# Designing a minibinder for a GNAT acetyltransferase

The target is a GNAT family N-acetyltransferase from Dietzia cinnamea.

Target sequence: PAGGGVTALPPRGGHVFVAEQDCPYAEIDDVDADPGTTHLLARGSGGELVATLRVFADDAADGLMHVGRVCTAPSWRGRGIAADLIRRALELCGDRPVEIGAQAHLERWYEQFGFVRCGQDYIDGRIPHLPMRRDLLG

Starting binder: NKPYDPEEEFEEIMKWIDMAEKMLAEFPEDPEFKKLAKNFINKALNVMGDMAGNASEEEMKAFMKELEKMLEEVEKLAKKLKQ

In silico complex, binder last:
């Protein structure tokens, strides 16, 4: 049947948000290929891709969600679109707990959305990271 | 050419955010100062979030200059409030 994998979300901050099941990137890993992964896209008024992230369920921990691969197109940076996209991703996750692997320099940035440190720092691609978790129901 | 690493810029932005937060605590009753300081802090955080993992040196230099100008305005108003 036609139309599978694409869901339009209400506009926020002057951008249209689209949830897709098909990966929008040229470079794909195993999580991107999982049919359970949702790619959330922000598009400008002309349809151009502005920012994206992915949302997926943890394989082992029932109810736990992950958000990652947040990126913003160069000409759109500095406007807070990544923050808007994170907020929309959290709306998609609902009351379910969400984890991220945050770059250590962004701890304060992620705290604005209710994330808090939940483990020890680690190195990923030469950059210090820390695991952070948002759990509205505690 | 060595790869660009924005670590120093991110550290400096965090120092600027700390400075603005301290000034905000000093003048909590002034609504125009509060708005100006919060606007700076929000912009600085937006730059960090949007640039992480994707920064070019040219983009970062432009944002740092913009943030410095905004911080100067915050400092200018703080000096007026202190007399």
């Amino acid at each position: 049947p036609a139309g599978g994998g694409v869901t339009a979300l209400p506009p926020r901050g002057g951008h249209v948000f689209v949830a897709e099941q098909d990966c929008p990137y040229a470079e794909i890993d195993d999580v991107d290929a999982d049919p359970g992964t949702t790619h959330l896209l922000a598009r400008g008024s002309g349809g151009e891709l502005v920012a994206t992230l992915r949302v997926f369920a943890d394989d082992a921990a029932d109810g736990l969600m992950h958000v990652g691969r947040v990126c913003t197109a160069p000409s759109w940076r500095g406007r807070g679109i990544a923050a808007d996209l994170i907020r929309r991703a959290l709306e998609l996750c609902g009351d379910r707990p969400v984890e991220i692997g945050a770059q250590a320099h962004l701890e304060r940035w992620y705290e604005q959305f209710g994330f808090v440190r939940c483990g020890q720092d680690y190195i990923d691609g030469r950059i210090p990271h820390l695991p952070m978790r948002r759990d509205l129901l505690g | 050419n060595k790869p660009y690493d924005p670590e120093e810029e991110f550290e400096e932005i965090m120092k600027w955010i700390d400075m603005a937060e301290k000034m905000l605590a000093e003048f909590p009753e002034d609504p125009e100062f509060k708005k100006l300081a919060k606007n700076f802090i929000n912009k600085a955080l937006n730059v960090m979030g949007d640039m992480a993992g994707n920064a070019s040196e040219e983009e970062m230099k432009a944002f740092m200059k913009e943030l410095e100008k905004m911080l100067e305005e915050v400092e200018k108003l703080a000096k007026k409030l202190k007399q």

All structures, and the effects of all substitutions, are computed predictions rather than measurements.

## 1. What does D50S do in the binder's second helix?

Result: Predicted binding is reduced, so the starting binder remains the template, the best design so far. D50 hydrogen-bonds to target T72 and the backbone of G78, R79, G80 and A82. With serine, the binder cannot be placed reliably. A short, neutral side chain probably cannot replace a carboxylate in this cradle of backbone groups.

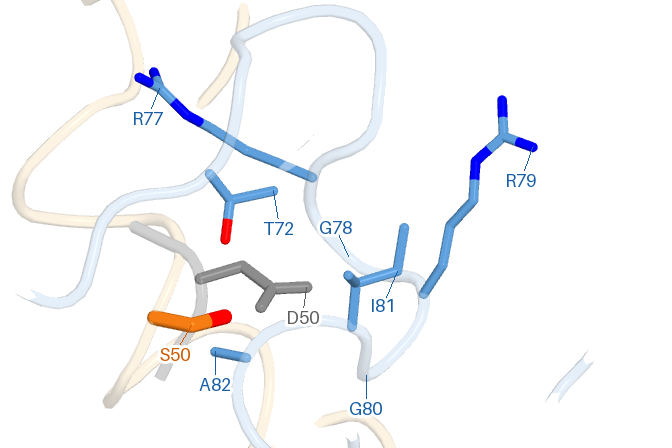
D50S overlaid on the template's pose, with the old side chain gray, the new one orange, and target T72 and R77 to A82 blue. Each close-up shows one of several predicted models, with close polar atoms joined by dashes; the discussion ignores those that don't recur across predictions.

## 2. How does M14G in the first helix fare?

Result: Predicted binding is essentially unchanged, and the template stays. M14 rests against target R108, which glycine only grazes, and binder D50 loses its hydrogen bond to target T72. Neither contact appears essential.

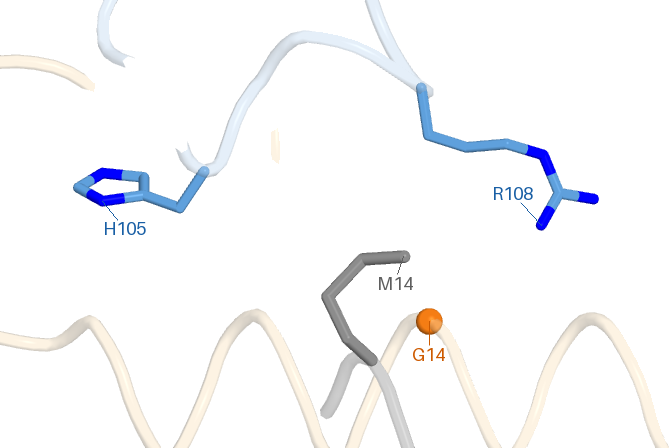
M14G beside target H105 and R108.

## 3. What about D50I+F63D, in the second and third helices?

Result: The pair reduces predicted binding and leaves no dependable pose. Isoleucine cannot make D50's side-chain hydrogen bonds, while aspartate lacks the ring that F63 lays against target R77 and G78. Either loss could be responsible.

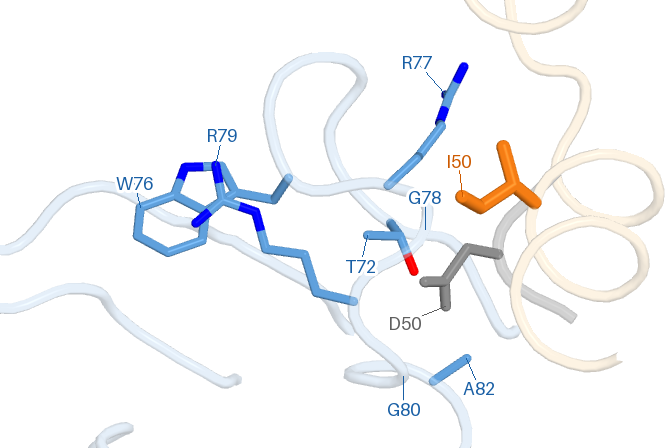
D50I overlaid on the template's pose, near target T72 and W76 to G80.

## 4. What happens with E7L+E21A in the first helix?

Result: Predicted binding drops, and the binder's placement becomes uncertain. In the template, E7 touches target H105 and E21 forms a salt bridge with target R108. Losing that charge pair may matter, but this design cannot separate the two substitutions.

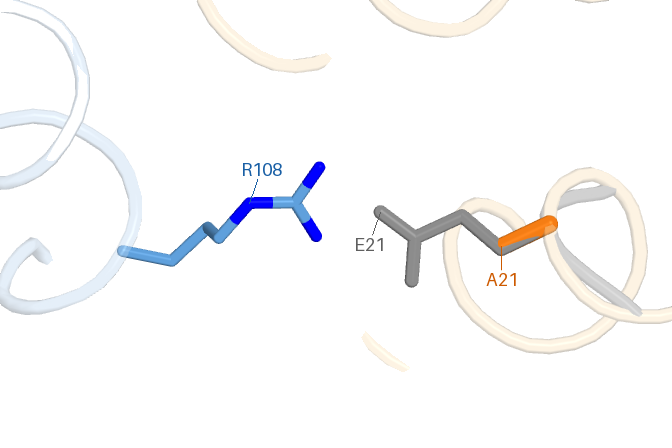
E21A overlaid on the template's pose, beside target R108.

## 5. How does the second helix respond to G49A+D50S?

Result: Predicted binding is reduced, with no reliable pose. Binder G49 lightly contacts target A82 and W109, so a methyl group might crowd them. However, D50S is harmful alone, leaving alanine's effect unknown.

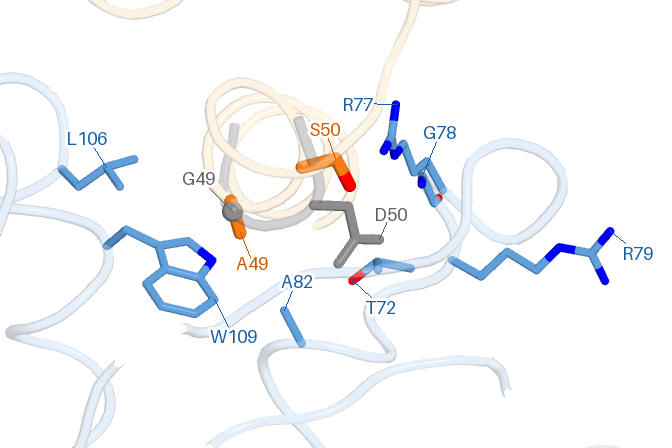
G49A+D50S overlaid on the template's pose, near target T72, G78, A82 and W109.

## 6. What follows from E59R in the third helix?

Result: Reversing the charge reduces predicted binding. E59 contacts target P74 and forms a salt bridge with target R77. Arginine would probably repel R77, though its position is too uncertain to confirm this.

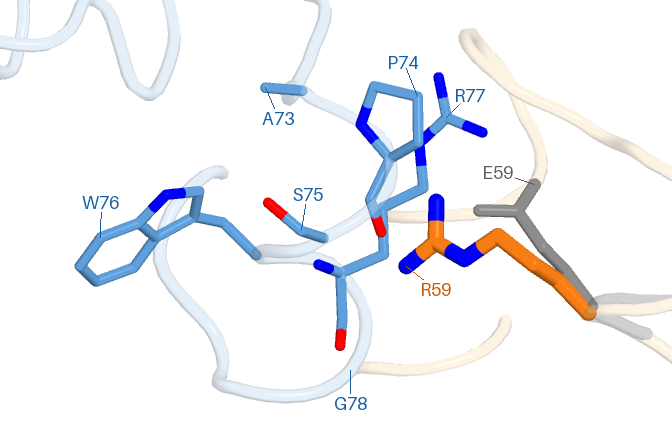
E59R overlaid on the template's pose, near target P74 and R77.

## 7. What does M14N do in the first helix?

Result: Predicted binding is improved, and this design becomes the template. Methionine's packing against target R108 gives way to a hydrogen bond from asparagine to the target's H105 backbone. Binder I17 and L45 now meet R108, so the design seems to gain a polar contact while other residues take over the packing.

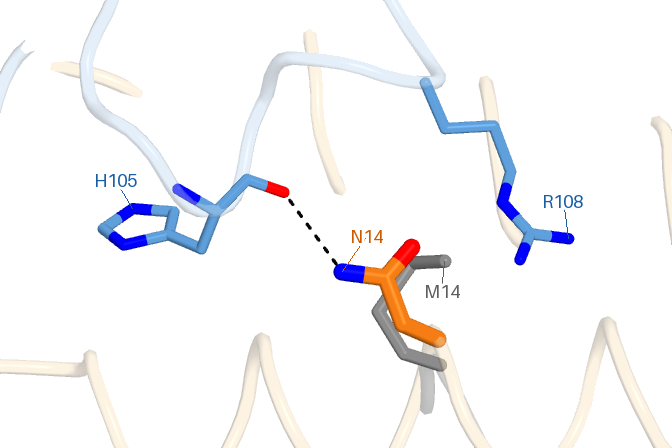
M14N with target H105 and R108.

## 8. Does N46D in the second helix make a difference?

Result: Predicted binding stays about level, and N46 is retained. Both side chains lie against target R79 and G80, and their similar shapes may explain the tolerance.

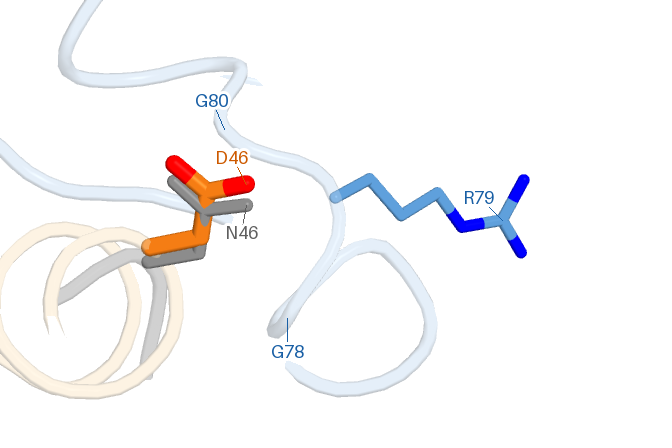
N46D beside target G78, R79 and G80.

## 9. How does F63Q in the third helix compare?

Result: It reduces predicted binding. Glutamine hydrogen-bonds to the target's R77 backbone, but this apparently does not replace the ring's packing against R77 and G78. The salt bridge from binder E21 to target R108 also disappears.

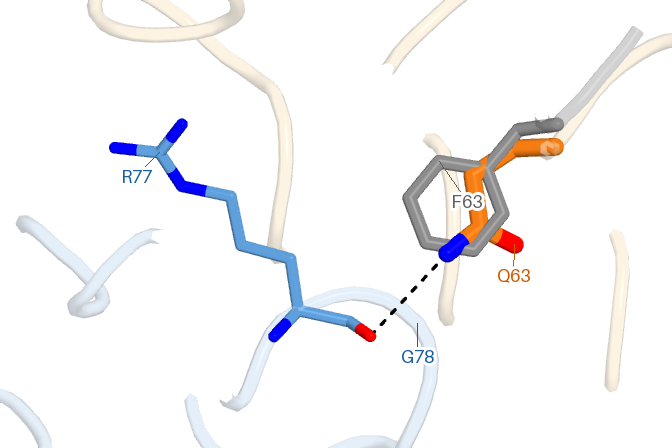
F63Q next to target R77 and G78.

## 10. What comes of A55P, in the loop before the third helix?

Result: Predicted binding improves, and P55 joins the template. Like alanine, proline only brushes target R77. Binder F10 gains contact with target L106, while binder N54 loses its backbone hydrogen bond to R77. Proline may stiffen the loop helpfully, but the contacts give no clear explanation.

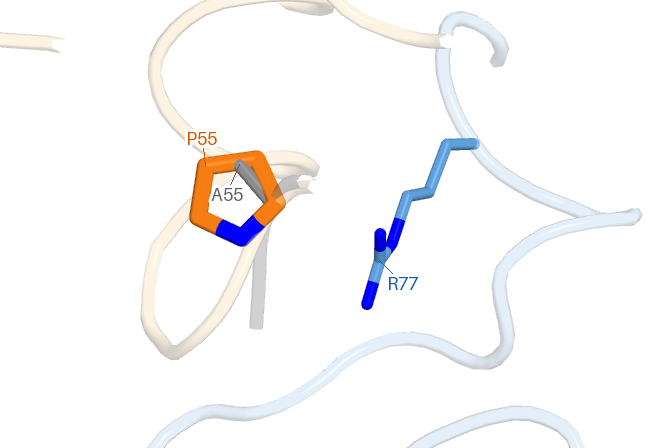
A55P near target R77.

## 11. What is the effect of E21M in the first helix?

Result: Predicted binding is sharply reduced, and no trustworthy pose emerges. Methionine cannot form E21's salt bridge with target R108. Together with design 4, this suggests that the charge matters in these templates.

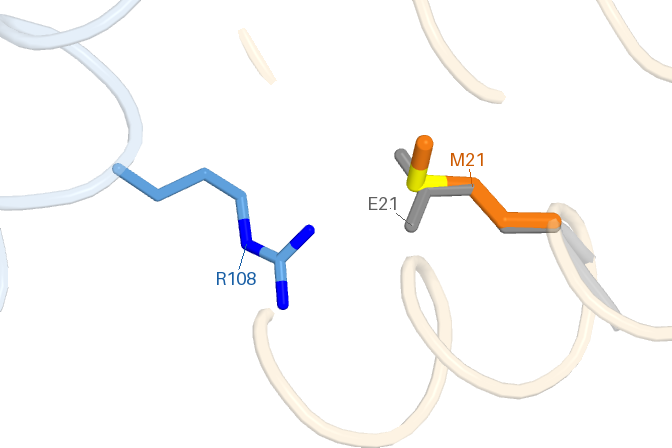
E21M overlaid on the template's pose, beside target R108.

## 12. How does E7K+L45K, in the first two helices, fare?

Result: The pair improves predicted binding, and both lysines enter the template. Position 7 has no persistent target contact before or after. K45 keeps leucine's backbone hydrogen bond to target W109 but loses its packing against R108 and W109.

Elsewhere, binder N14, N46 and M48 gain packing against target R108, G78 and W109, respectively. R108 loses its hydrogen bond with binder N14, its contact with I17 and its salt bridge with E21, so that bridge is apparently dispensable here. Neither lysine can be credited alone.

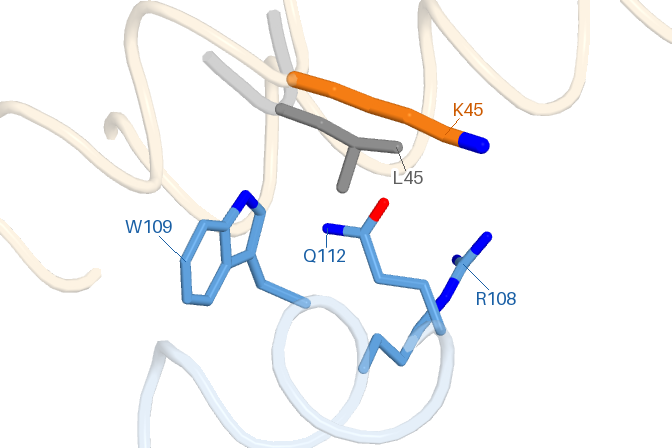
L45K with target R108, W109 and Q112.

## 13. What does K43A do in the second helix?

Result: Predicted binding is reduced. K43 donates a hydrogen bond to the target's G78 backbone, whereas alanine makes no lasting contact, which plausibly explains the decline.

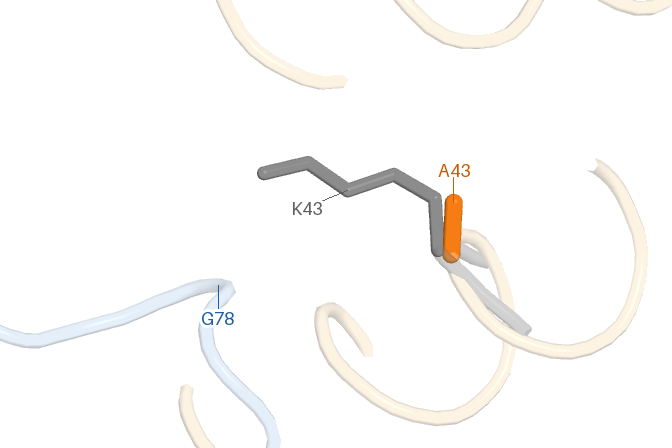
K43A near target G78.

## 14. What happens with D5W in the N-terminal loop?

Result: Predicted binding is improved, giving a new template. D5 has no stable partner, but tryptophan hydrogen-bonds to target H105 and lies against H105, I127 and P128. Its broad ring, which also carries a hydrogen-bond donor, seems to extend the interface onto this partly nonpolar patch.

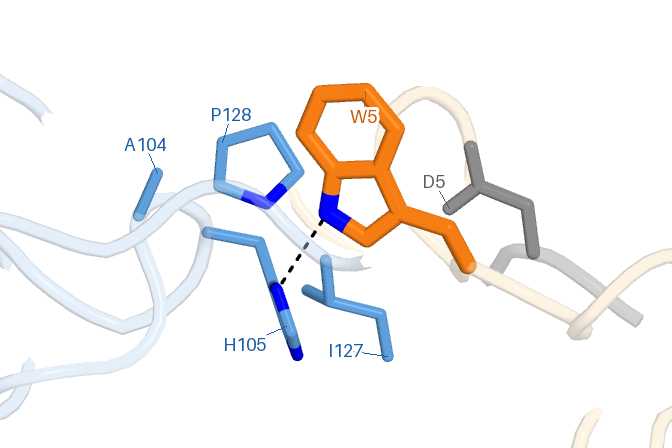
D5W with target H105, I127 and P128.

## 15. How does K43R in the second helix compare?

Result: Predicted binding falls steeply. Arginine keeps the hydrogen bond to the target's G78 backbone and adds packing there, so the contacts do not explain the loss. With K43A, this suggests a preference for lysine's particular shape and reach.

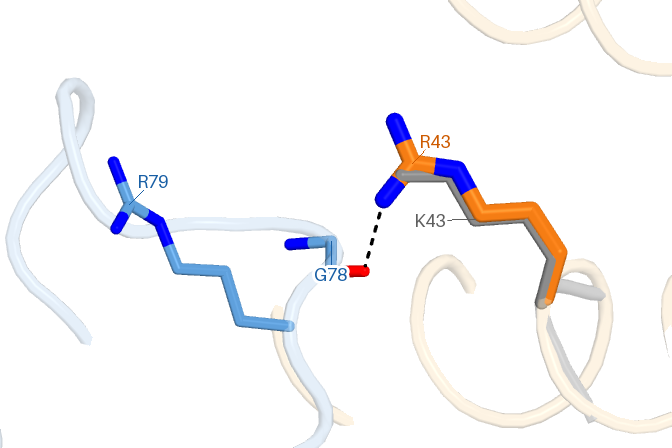
K43R beside target G78 and R79.

## 16. Does Y4F in the N-terminal loop matter?

Result: Predicted binding is about the same, so the template keeps Y4. Either ring only skims target I127, suggesting that the hydroxyl contributes little. A new backbone hydrogen bond from binder N1 to target R126 brings no evident benefit.

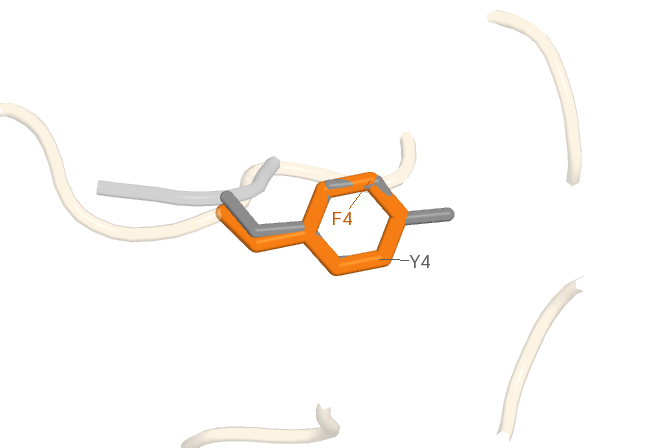
Y4F, with no target residue close enough to draw.

## 17. What follows from N14D in the first helix?

Result: Predicted binding is greatly reduced. N14 sits against target R108, while aspartate hardly reaches R108 or H105. Target H105 also loses its hydrogen bond with binder W5 and its contact with P6. Since glycine is tolerated here in an earlier template, the added charge may be the problem, despite the nearby arginine.

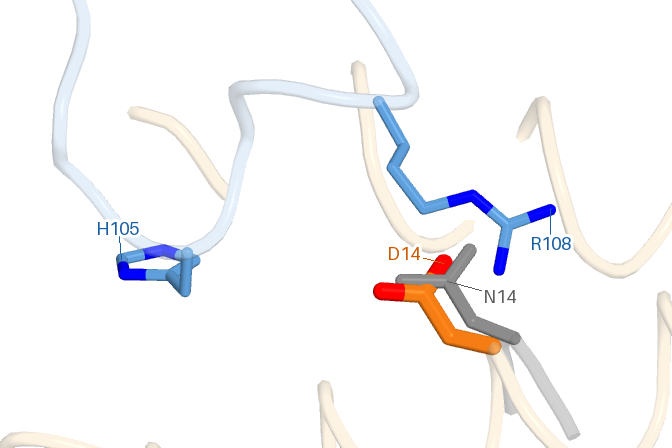
N14D near target H105 and R108.

## 18. What about N46E in the second helix?

Result: It strongly reduces predicted binding. Glutamate still contacts target R79 and G80, leaving the cause unclear. Aspartate's tolerance in design 8 points to length more than charge, although the template has since changed.

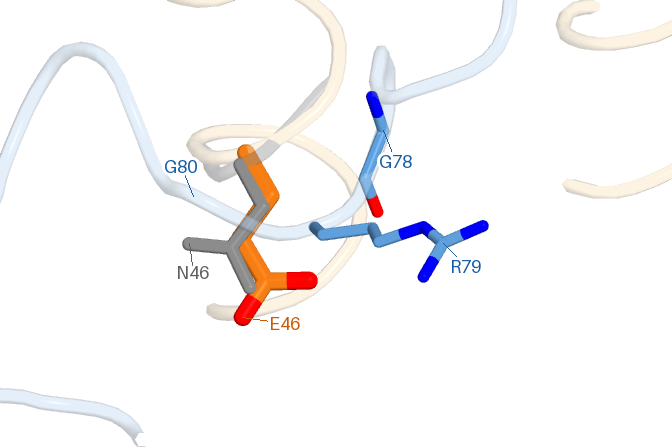
N46E beside target G78, R79 and G80.

## 19. What does K82Q do near the binder's C-terminus?

Result: Predicted binding is reduced, and K82 stays. Neither residue at this third-helix position holds a target contact, so the interface offers no explanation.

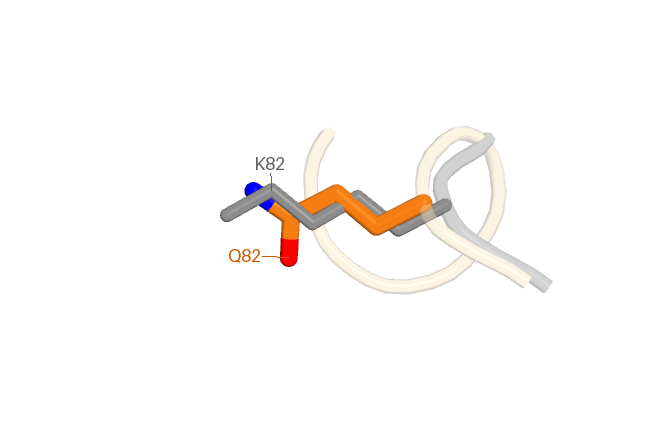
K82Q with the template overlaid on the new pose and no target residue close enough to draw.

## The best design

The best design carries D5W+E7K+M14N+L45K+A55P. Its interface is confidently modelled, and predicted binding is greatly improved over the starting binder.

Final sequence: NKPYWPKEEFEEINKWIDMAEKMLAEFPEDPEFKKLAKNFINKAKNVMGDMAGNPSEEEMKAFMKELEKMLEEVEKLAKKLKQ

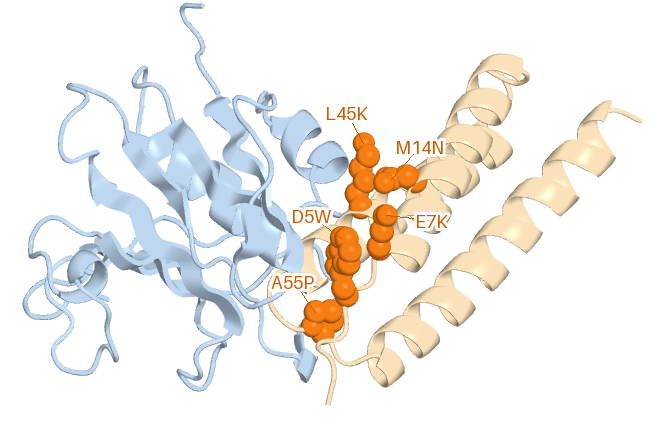
The final complex, with the target pale blue, the binder pale orange and the substituted side chains as orange spheres.

## What this target wants from a binder

Around the target's R77 to A82 segment, the predictions favor aspartate at binder position 50 to gather backbone hydrogen bonds. They also favor lysine at 43 to reach target G78, a compact asparagine or aspartate at 46, and glutamate at 59 and phenylalanine at 63 to engage target R77.

On the target's H105 and R108 side, they favor tryptophan at binder position 5, neutral asparagine at 14 and glutamate at 21, although binder D18 supplies the final salt bridge to R108. Binder F10 and M48 cover target L106 and W109, respectively, but are untested. Proline at 55 and the lysine pair at 7 and 45 are also preferred.

The predictions argue against serine at binder position 50, charge reversal at 59, removal of the ring at 63, aspartate at 14 and methionine at 21. Even mild-looking substitutions deserve caution: K43R and N46E preserve their contacts yet sharply reduce predicted binding.